User: How does this antibody Fv sit on its target, a bacterial VOC family protein?

Target: MAVLNPYLNFQDNCMEAFDFYKSVFGGEFAMLMRFSEMPPEHPCDPSEKDKIMHVALPIGQSVLMGSDSPKEMDKVQTGNNFSISISTDSNGQADEYFKGLSQGGTVIMPMGDAFWGSYFGMCRDKFGVNWMISHDKRSA

Starting design: VH: QVQLQESGAGLVKPSETLSLTCGVAGGSISGYWWSWIRQPPGKGLEWIGEITSSEATFYNPSLKSRVTISVDTSKSQFSLKLSSVTAADTAVYYCAREDVIEQTPYILAYWGQGTLVTVSS VL: DIQMTQSPSILSASVGDRVTITCRASQSIYRNLAWYQQKPGKAPTLVIYDASKLQSGVPSRFSGTESGTEFTLTISSLQPDDFATYYCQQYYDLHYTFGQGTKLEIK

Predicted complex (target, then binder):
Amino acid sequence: MAVLNPYLNFQDNCMEAFDFYKSVFGGEFAMLMRFSEMPPEHPCDPSEKDKIMHVALPIGQSVLMGSDSPKEMDKVQTGNNFSISISTDSNGQADEYFKGLSQGGTVIMPMGDAFWGSYFGMCRDKFGVNWMISHDKRSA
Amino acid sequence: QVQLQESGAGLVKPSETLSLTCGVAGGSISGYWWSWIRQPPGKGLEWIGEITSSEATFYNPSLKSRVTISVDTSKSQFSLKLSSVTAADTAVYYCAREDVIEQTPYILAYWGQGTLVTVSS
Amino acid sequence: DIQMTQSPSILSASVGDRVTITCRASQSIYRNLAWYQQKPGKAPTLVIYDASKLQSGVPSRFSGTESGTEFTLTISSLQPDDFATYYCQQYYDLHYTFGQGTKLEIK
Repeated sequence: MAVLNPYLNFQDNCMEAFDFYKSVFGGEFAMLMRFSEMPPEHPCDPSEKDKIMHVALPIGQSVLMGSDSPKEMDKVQTGNNFSISISTDSNGQADEYFKGLSQGGTVIMPMGDAFWGSYFGMCRDKFGVNWMISHDKRSA
Repeated sequence: QVQLQESGAGLVKPSETLSLTCGVAGGSISGYWWSWIRQPPGKGLEWIGEITSSEATFYNPSLKSRVTISVDTSKSQFSLKLSSVTAADTAVYYCAREDVIEQTPYILAYWGQGTLVTVSS
Repeated sequence: DIQMTQSPSILSASVGDRVTITCRASQSIYRNLAWYQQKPGKAPTLVIYDASKLQSGVPSRFSGTESGTEFTLTISSLQPDDFATYYCQQYYDLHYTFGQGTKLEIK
């Protein structure tokens, strides 16, 4: 069965971002690889040795992933045409995730009861990533 | 225009529990986050903690073991309990509503008038 | 905890003076800083949020700026009503902290 996992691109602050996400969601990194750890046949630029080639943070049955963009790639830009949606186990967990993610960022829609029956909110975090946080009481 | 009013006993004996209620008028208690802040006489402000509309709580680590904040939406009230008080807990206690202003997260925008609680035998 | 350090603790000034109050955060808080005014016997009132934005109803003589971890509240021409105690407050972290206050007094 196929699984969808978000992959985030950063200019040079992926480690800072994933330390932040770990502080909000908990858990441990399943993978963390710097460019300096690539095989010898793919040597890295010394100026990029500490950049993150790949990081993975399991969240429930999904995995949040990310990397720093090598200098040869186009400049990273943030957008508003997608969001990462998180379904939570309770309204309390939703508030905890929302407070954590929105600190240093922007509240787009405060947490509250939506007309379709979910407890729902929207924010943009301090790294420019858009989030939707929800809890559906029927799933509890 | 939202109005906040603190109430409760103004005198509490050492080792007992300080208990205050904030009544909310002129607005909904649902959909907002609510804080307690205190100020010892002649001193600065100390944030005690907050409660969200879903009753999640966040407390000042220095007070966490003694603090309980709760909400009663049917009465449009939220409450503070601080256990095992000493003279150091003598302060003016304020309640406040946290607002999102121009997308800026949860700012202490509206404060009650404050109520003095004295801890004395 | 994010420590907020204000200076000076007491500032003496005359009506018409330009005054500056400084607040320094112990780590980066970006723009997540508010300034409050508190008059004797009264609750604090919000003056500045997001480091530099004026709250509705606040006179334009108040302004806020930031540089790194240093934040400044400026009153361009002090009025009698401005003599009060001023507090900065960070709301970047999960729990909020205030500076220790700056009392602005008549010289």

Model: All structures and outcomes here are computed, not measured. Numbering is sequential along each chain; binder residues carry VH or VL, and all others belong to the target.

The Fv covers a target helix and the neighboring loop and strand. On the helix, VH W33 lies against D95 and K99, VH F58 against E96 and K99, and VL L94 against K99. VH E50 forms a salt bridge with K99, while VH T52 and VH S54 hydrogen-bond to D95. From CDR-H3, VH Q103 pairs backbone to backbone with V107 in the strand.

User: What does VH F58->H do?

Model: This mutant is a far better predicted binder and becomes the running best. In CDR-H2, histidine keeps phenylalanine's contact with K99 but leaves E96. VH A56 settles against G92 and E96, and VH E98 gains a salt bridge to K99, although contacts with Y119 and a backbone hydrogen bond from VL L94 disappear. The smaller, more polar ring may let the Fv seat better on this charged helix.

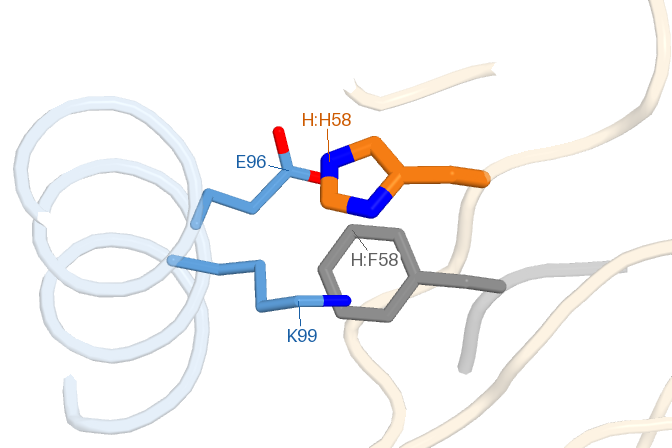
VH F58->H beside target E96 and K99, with the old side chain gray, the new one orange and target residues blue. Only one of the repeated predictions is pictured each time, with dashes for its possible hydrogen bonds; the text goes by what most predictions agree on, which may be fewer bonds.

User: And VH Q103->L + VL L94->Y?

Model: The pair makes a far poorer predicted binder. VH L103 keeps the backbone bond to V107 but stops packing against it. VL L94 rests on K99, G100 and Q103, whereas tyrosine only grazes Q103. VH H58 also loses K99. Tyrosine may be too bulky here, but either mutation could be responsible.

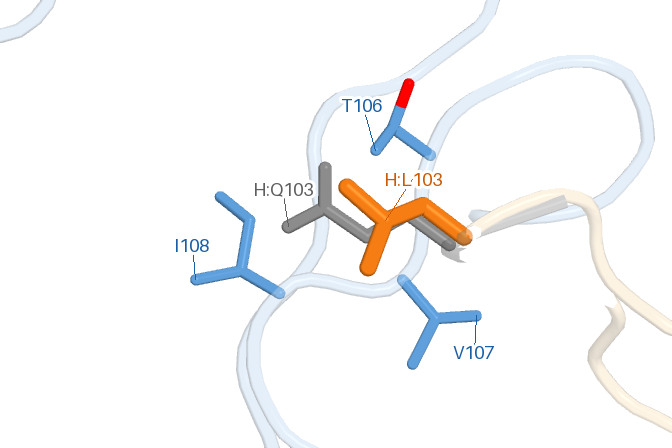
VH Q103->L with target T106, V107 and I108.

User: How about VL Y96->R?

Model: It is a far poorer predicted binder. This CDR-L3 tyrosine hydrogen-bonds to K99, and with arginine no reliable placement emerges. A positive charge beside the lysine is plausibly unwelcome, though there are no new contacts to confirm that.

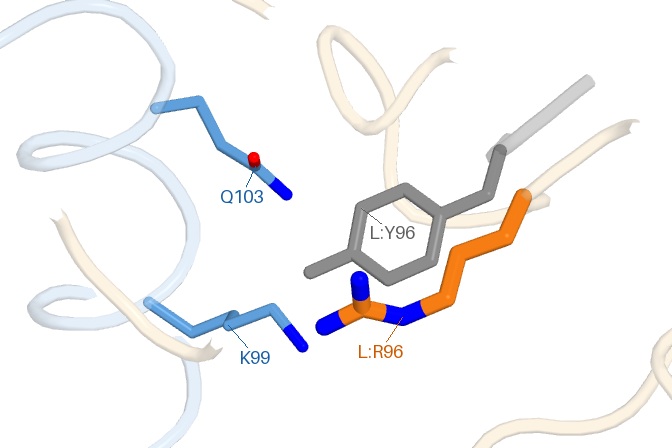
VL Y96->R with target K99 and Q103.

User: What happens with VH E98->D + VL L94->D?

Model: The result is a far poorer predicted binder. The shorter VH D98 still forms the salt bridge to K99, but VL D94 gives up leucine's packing on K99 and G100 and scarcely reaches Q103. CDR-H3 also loses packing, despite new hydrogen bonds there and in VL. Losing leucine's nonpolar surface may matter, but the mutations are not separated.

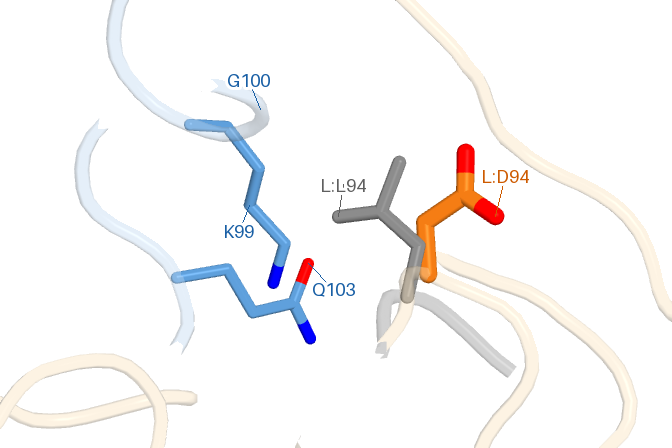
VL L94->D with target K99, G100 and Q103.

User: What about VH Y106->F + VL Y96->T?

Model: Against the running best, this is a far poorer predicted binder. Beforehand, VH Y106 lies against F98 and K99, and VL Y96 hydrogen-bonds to K99. One mutation removes a hydroxyl and the other an aromatic ring, but the mutant's placement is too uncertain to show which loss counts.

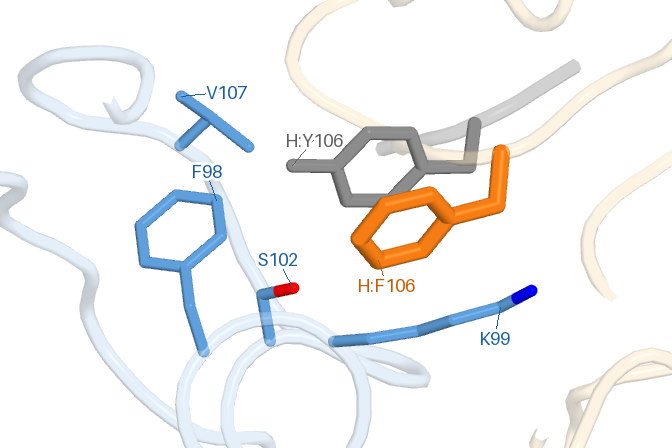
VH Y106->F with target F98, K99, S102 and V107.

User: And VH P105->Y + VL Y96->A?

Model: That mutant is also a far poorer predicted binder. The compact CDR-H3 proline fits against S102, G105 and V107, and neither replacement can be placed with confidence. Tyrosine might crowd that surface, but alanine's inability to hydrogen-bond to K99 as VL Y96 does could equally explain it.

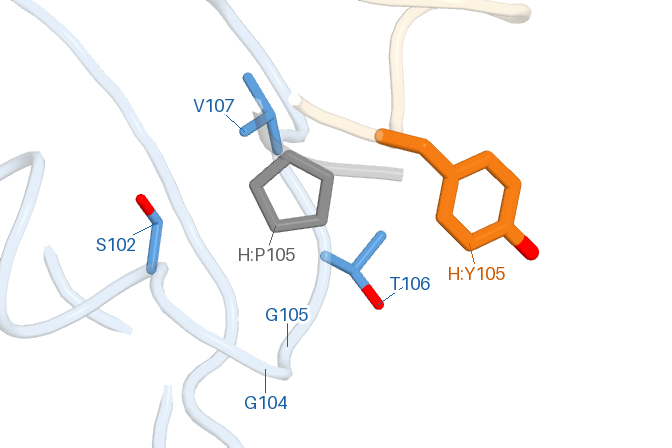
VH P105->Y laid onto the earlier design's pose, with target S102, G104, G105, T106 and V107.

User: What does VH A56->V change?

Model: It gives a comparable predicted binder, so alanine stays. Both side chains touch G92 and E96 on the helix. VL N32 gains a hydrogen bond to the G104 backbone, while VH T52 loses its bond to D95. The extra bulk seems tolerated without net benefit.

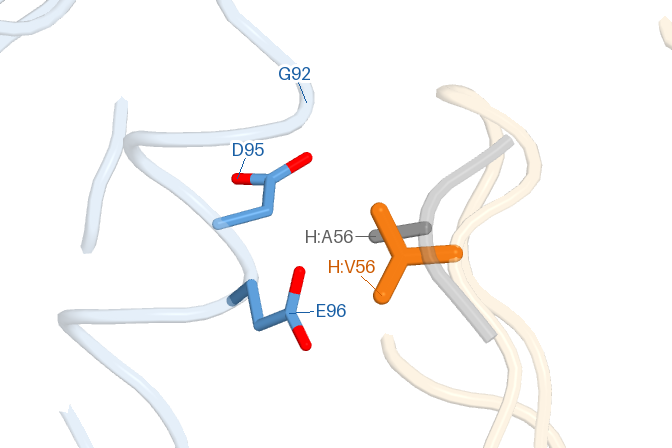
VH A56->V with target G92, D95 and E96.

User: How does VH T52->S + VL Y30->S fare?

Model: It is a better predicted binder, and both mutations join the running best. VH S52 touches and hydrogen-bonds to D95 just as threonine does. In CDR-L1, VL Y30 has no stable target contact at this stage, nor does its replacement. VL N32 gains a hydrogen bond to the G104 backbone, and VH A56 leaves G92. These contacts do not clearly explain the gain or assign it to either mutation.

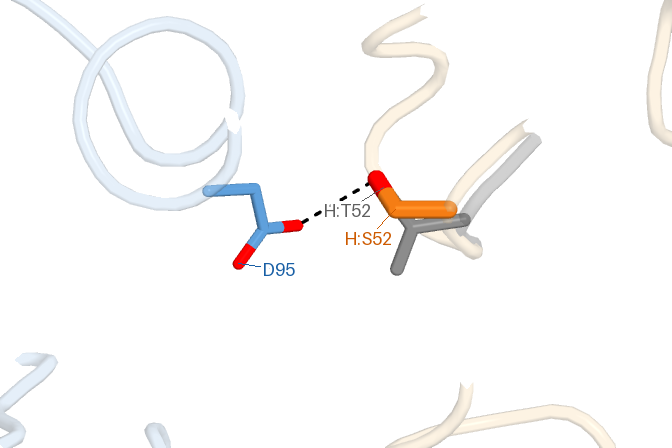
VH T52->S with target D95.

User: What about VL Y96->W?

Model: Tryptophan makes a poorer predicted binder. Tyrosine's hydrogen bond to K99 is gone, and the larger ring only brushes K99 and Q103. Aromatic character alone seems insufficient. A need for tyrosine's particular shape and hydroxyl would also fit the arginine, threonine and alanine mutants.

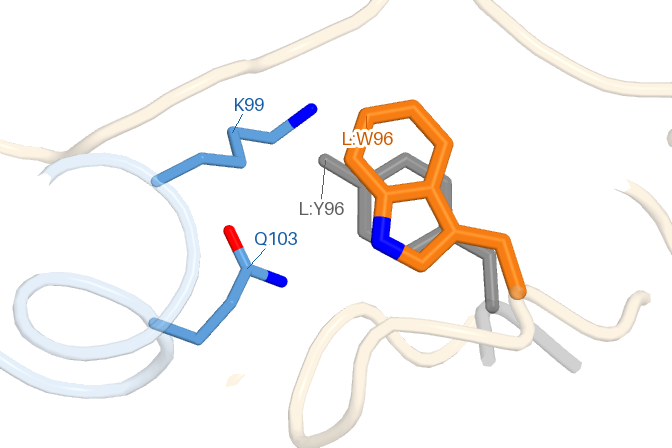
VL Y96->W with target K99 and Q103.

User: And VH S52->R?

Model: This mutation yields a better predicted binder, which becomes the running best. Serine reaches only D95. Arginine still lies against D95, now forming a salt bridge, and also hydrogen-bonds to Y119 and the M111 backbone. VH A56 regains G92. The long, positive side chain probably helps by matching the acid while reaching polar partners beyond it.

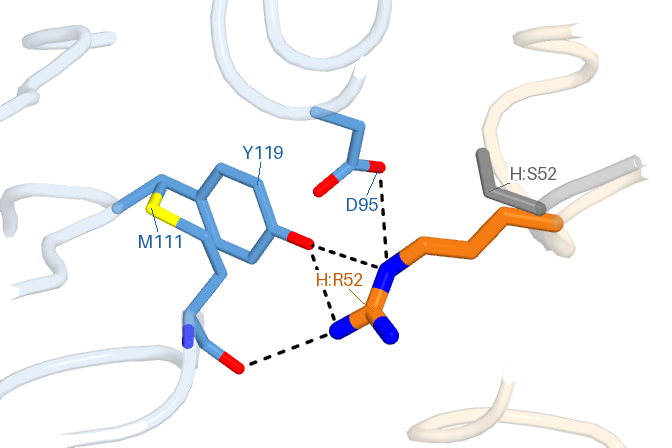
VH S52->R with target D95, M111 and Y119.

User: What comes of VH Y106->N?

Model: A far poorer predicted binder results. Tyrosine rests against K99, while asparagine makes only glancing contact with K99, S102, Q103 and G104. Elsewhere, VH Q103 loses its packing on V107 and VL D93 its salt bridge to K126. The broad ring probably covers the lysine in a way a small amide cannot.

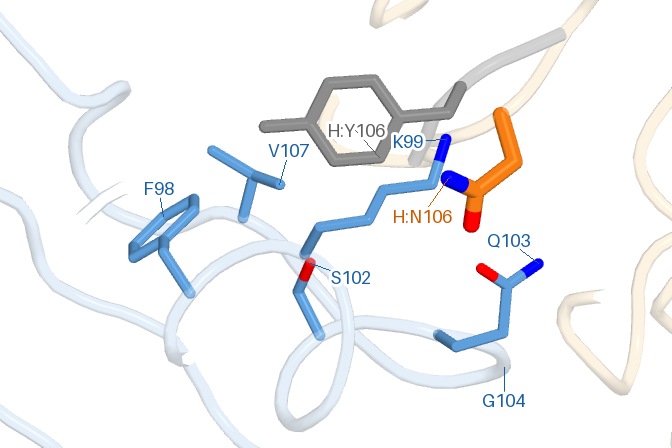
VH Y106->N with target F98, K99, S102, Q103, G104 and V107.

User: How about VH W33->E?

Model: With glutamate, the Fv is a far poorer predicted binder. The CDR-H1 tryptophan spans D95 and K99; glutamate touches only K99 and gains no salt bridge. CDR-H2 also loses contact with N91 and G92. Likely costs are the missing ring surface and an added negative charge near D95.

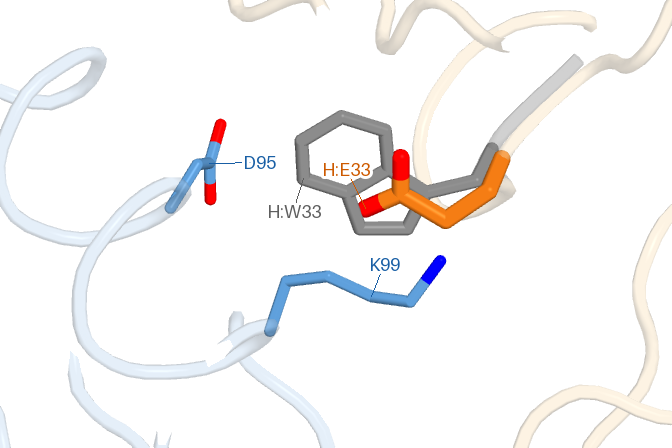
VH W33->E with target D95 and K99.

User: What does VL L94->I do?

Model: The mutant is about as good a predicted binder, and leucine is kept. Isoleucine holds K99 and Q103 but not G100, and VL D93 loses its salt bridge to K126. A similarly sized aliphatic side chain appears to do much the same job.

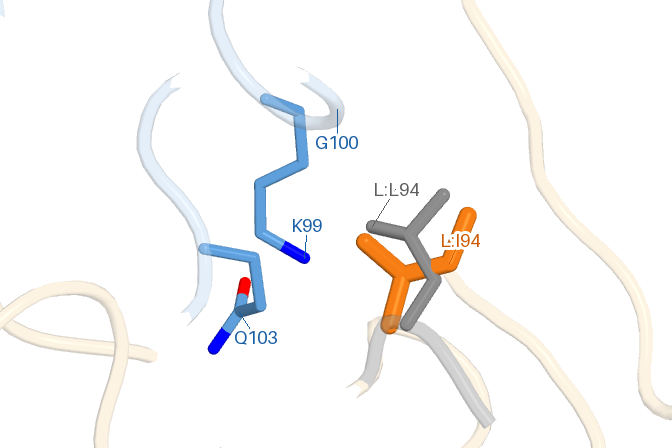
VL L94->I with target K99, G100 and Q103.

User: And VH A56->V on the current running best?

Model: Again it is a comparable predicted binder and is not carried forward. Valine touches G92 and E96 as alanine does. VH S54 leaves N91, and VL Y96 shifts its hydrogen bond from K99 to Q103, suggesting that its partner can vary.

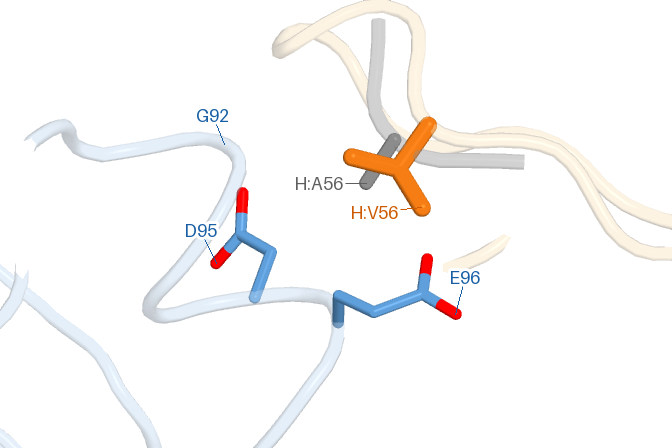
VH A56->V with target G92, D95 and E96.

User: Which design comes out best, and what does this target want?

Model: The best carries VH T52->R (by way of serine) + VH F58->H + VL Y30->S. It is a far better predicted binder than the start, with a confidently modelled interface.

Final design: VH: QVQLQESGAGLVKPSETLSLTCGVAGGSISGYWWSWIRQPPGKGLEWIGEIRSSEATHYNPSLKSRVTISVDTSKSQFSLKLSSVTAADTAVYYCAREDVIEQTPYILAYWGQGTLVTVSS VL: DIQMTQSPSILSASVGDRVTITCRASQSISRNLAWYQQKPGKAPTLVIYDASKLQSGVPSRFSGTESGTEFTLTISSLQPDDFATYYCQQYYDLHYTFGQGTKLEIK

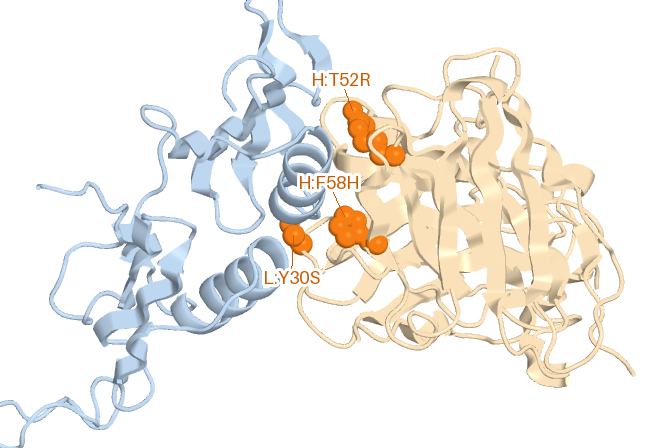
The whole final complex, with the target pale blue, the binder pale orange and side chains that differ from the start as orange spheres.

The predictions favor surrounding target K99 with both polar partners and packing surface. VH E50 and VH E98 supply negative charge and VL Y96 a hydrogen bond, while VH W33, VH Y106 and leucine or isoleucine at VL 94 lie against it. At VH 58, histidine is strongly preferred to phenylalanine.

Opposite target D95, they favor arginine at VH 52, which also reaches M111 and Y119. Alanine or valine serves at VH 56. Beyond the helix, the best design keeps VH Q103 and VH P105 against V107, though neither is mutated alone.

They disfavor trading the rings of VH W33 or VH Y106 for smaller polar side chains, and replacing VL Y96, even with tryptophan. Tyrosine or aspartate at VL 94 also looks risky, although that evidence comes only from paired mutations.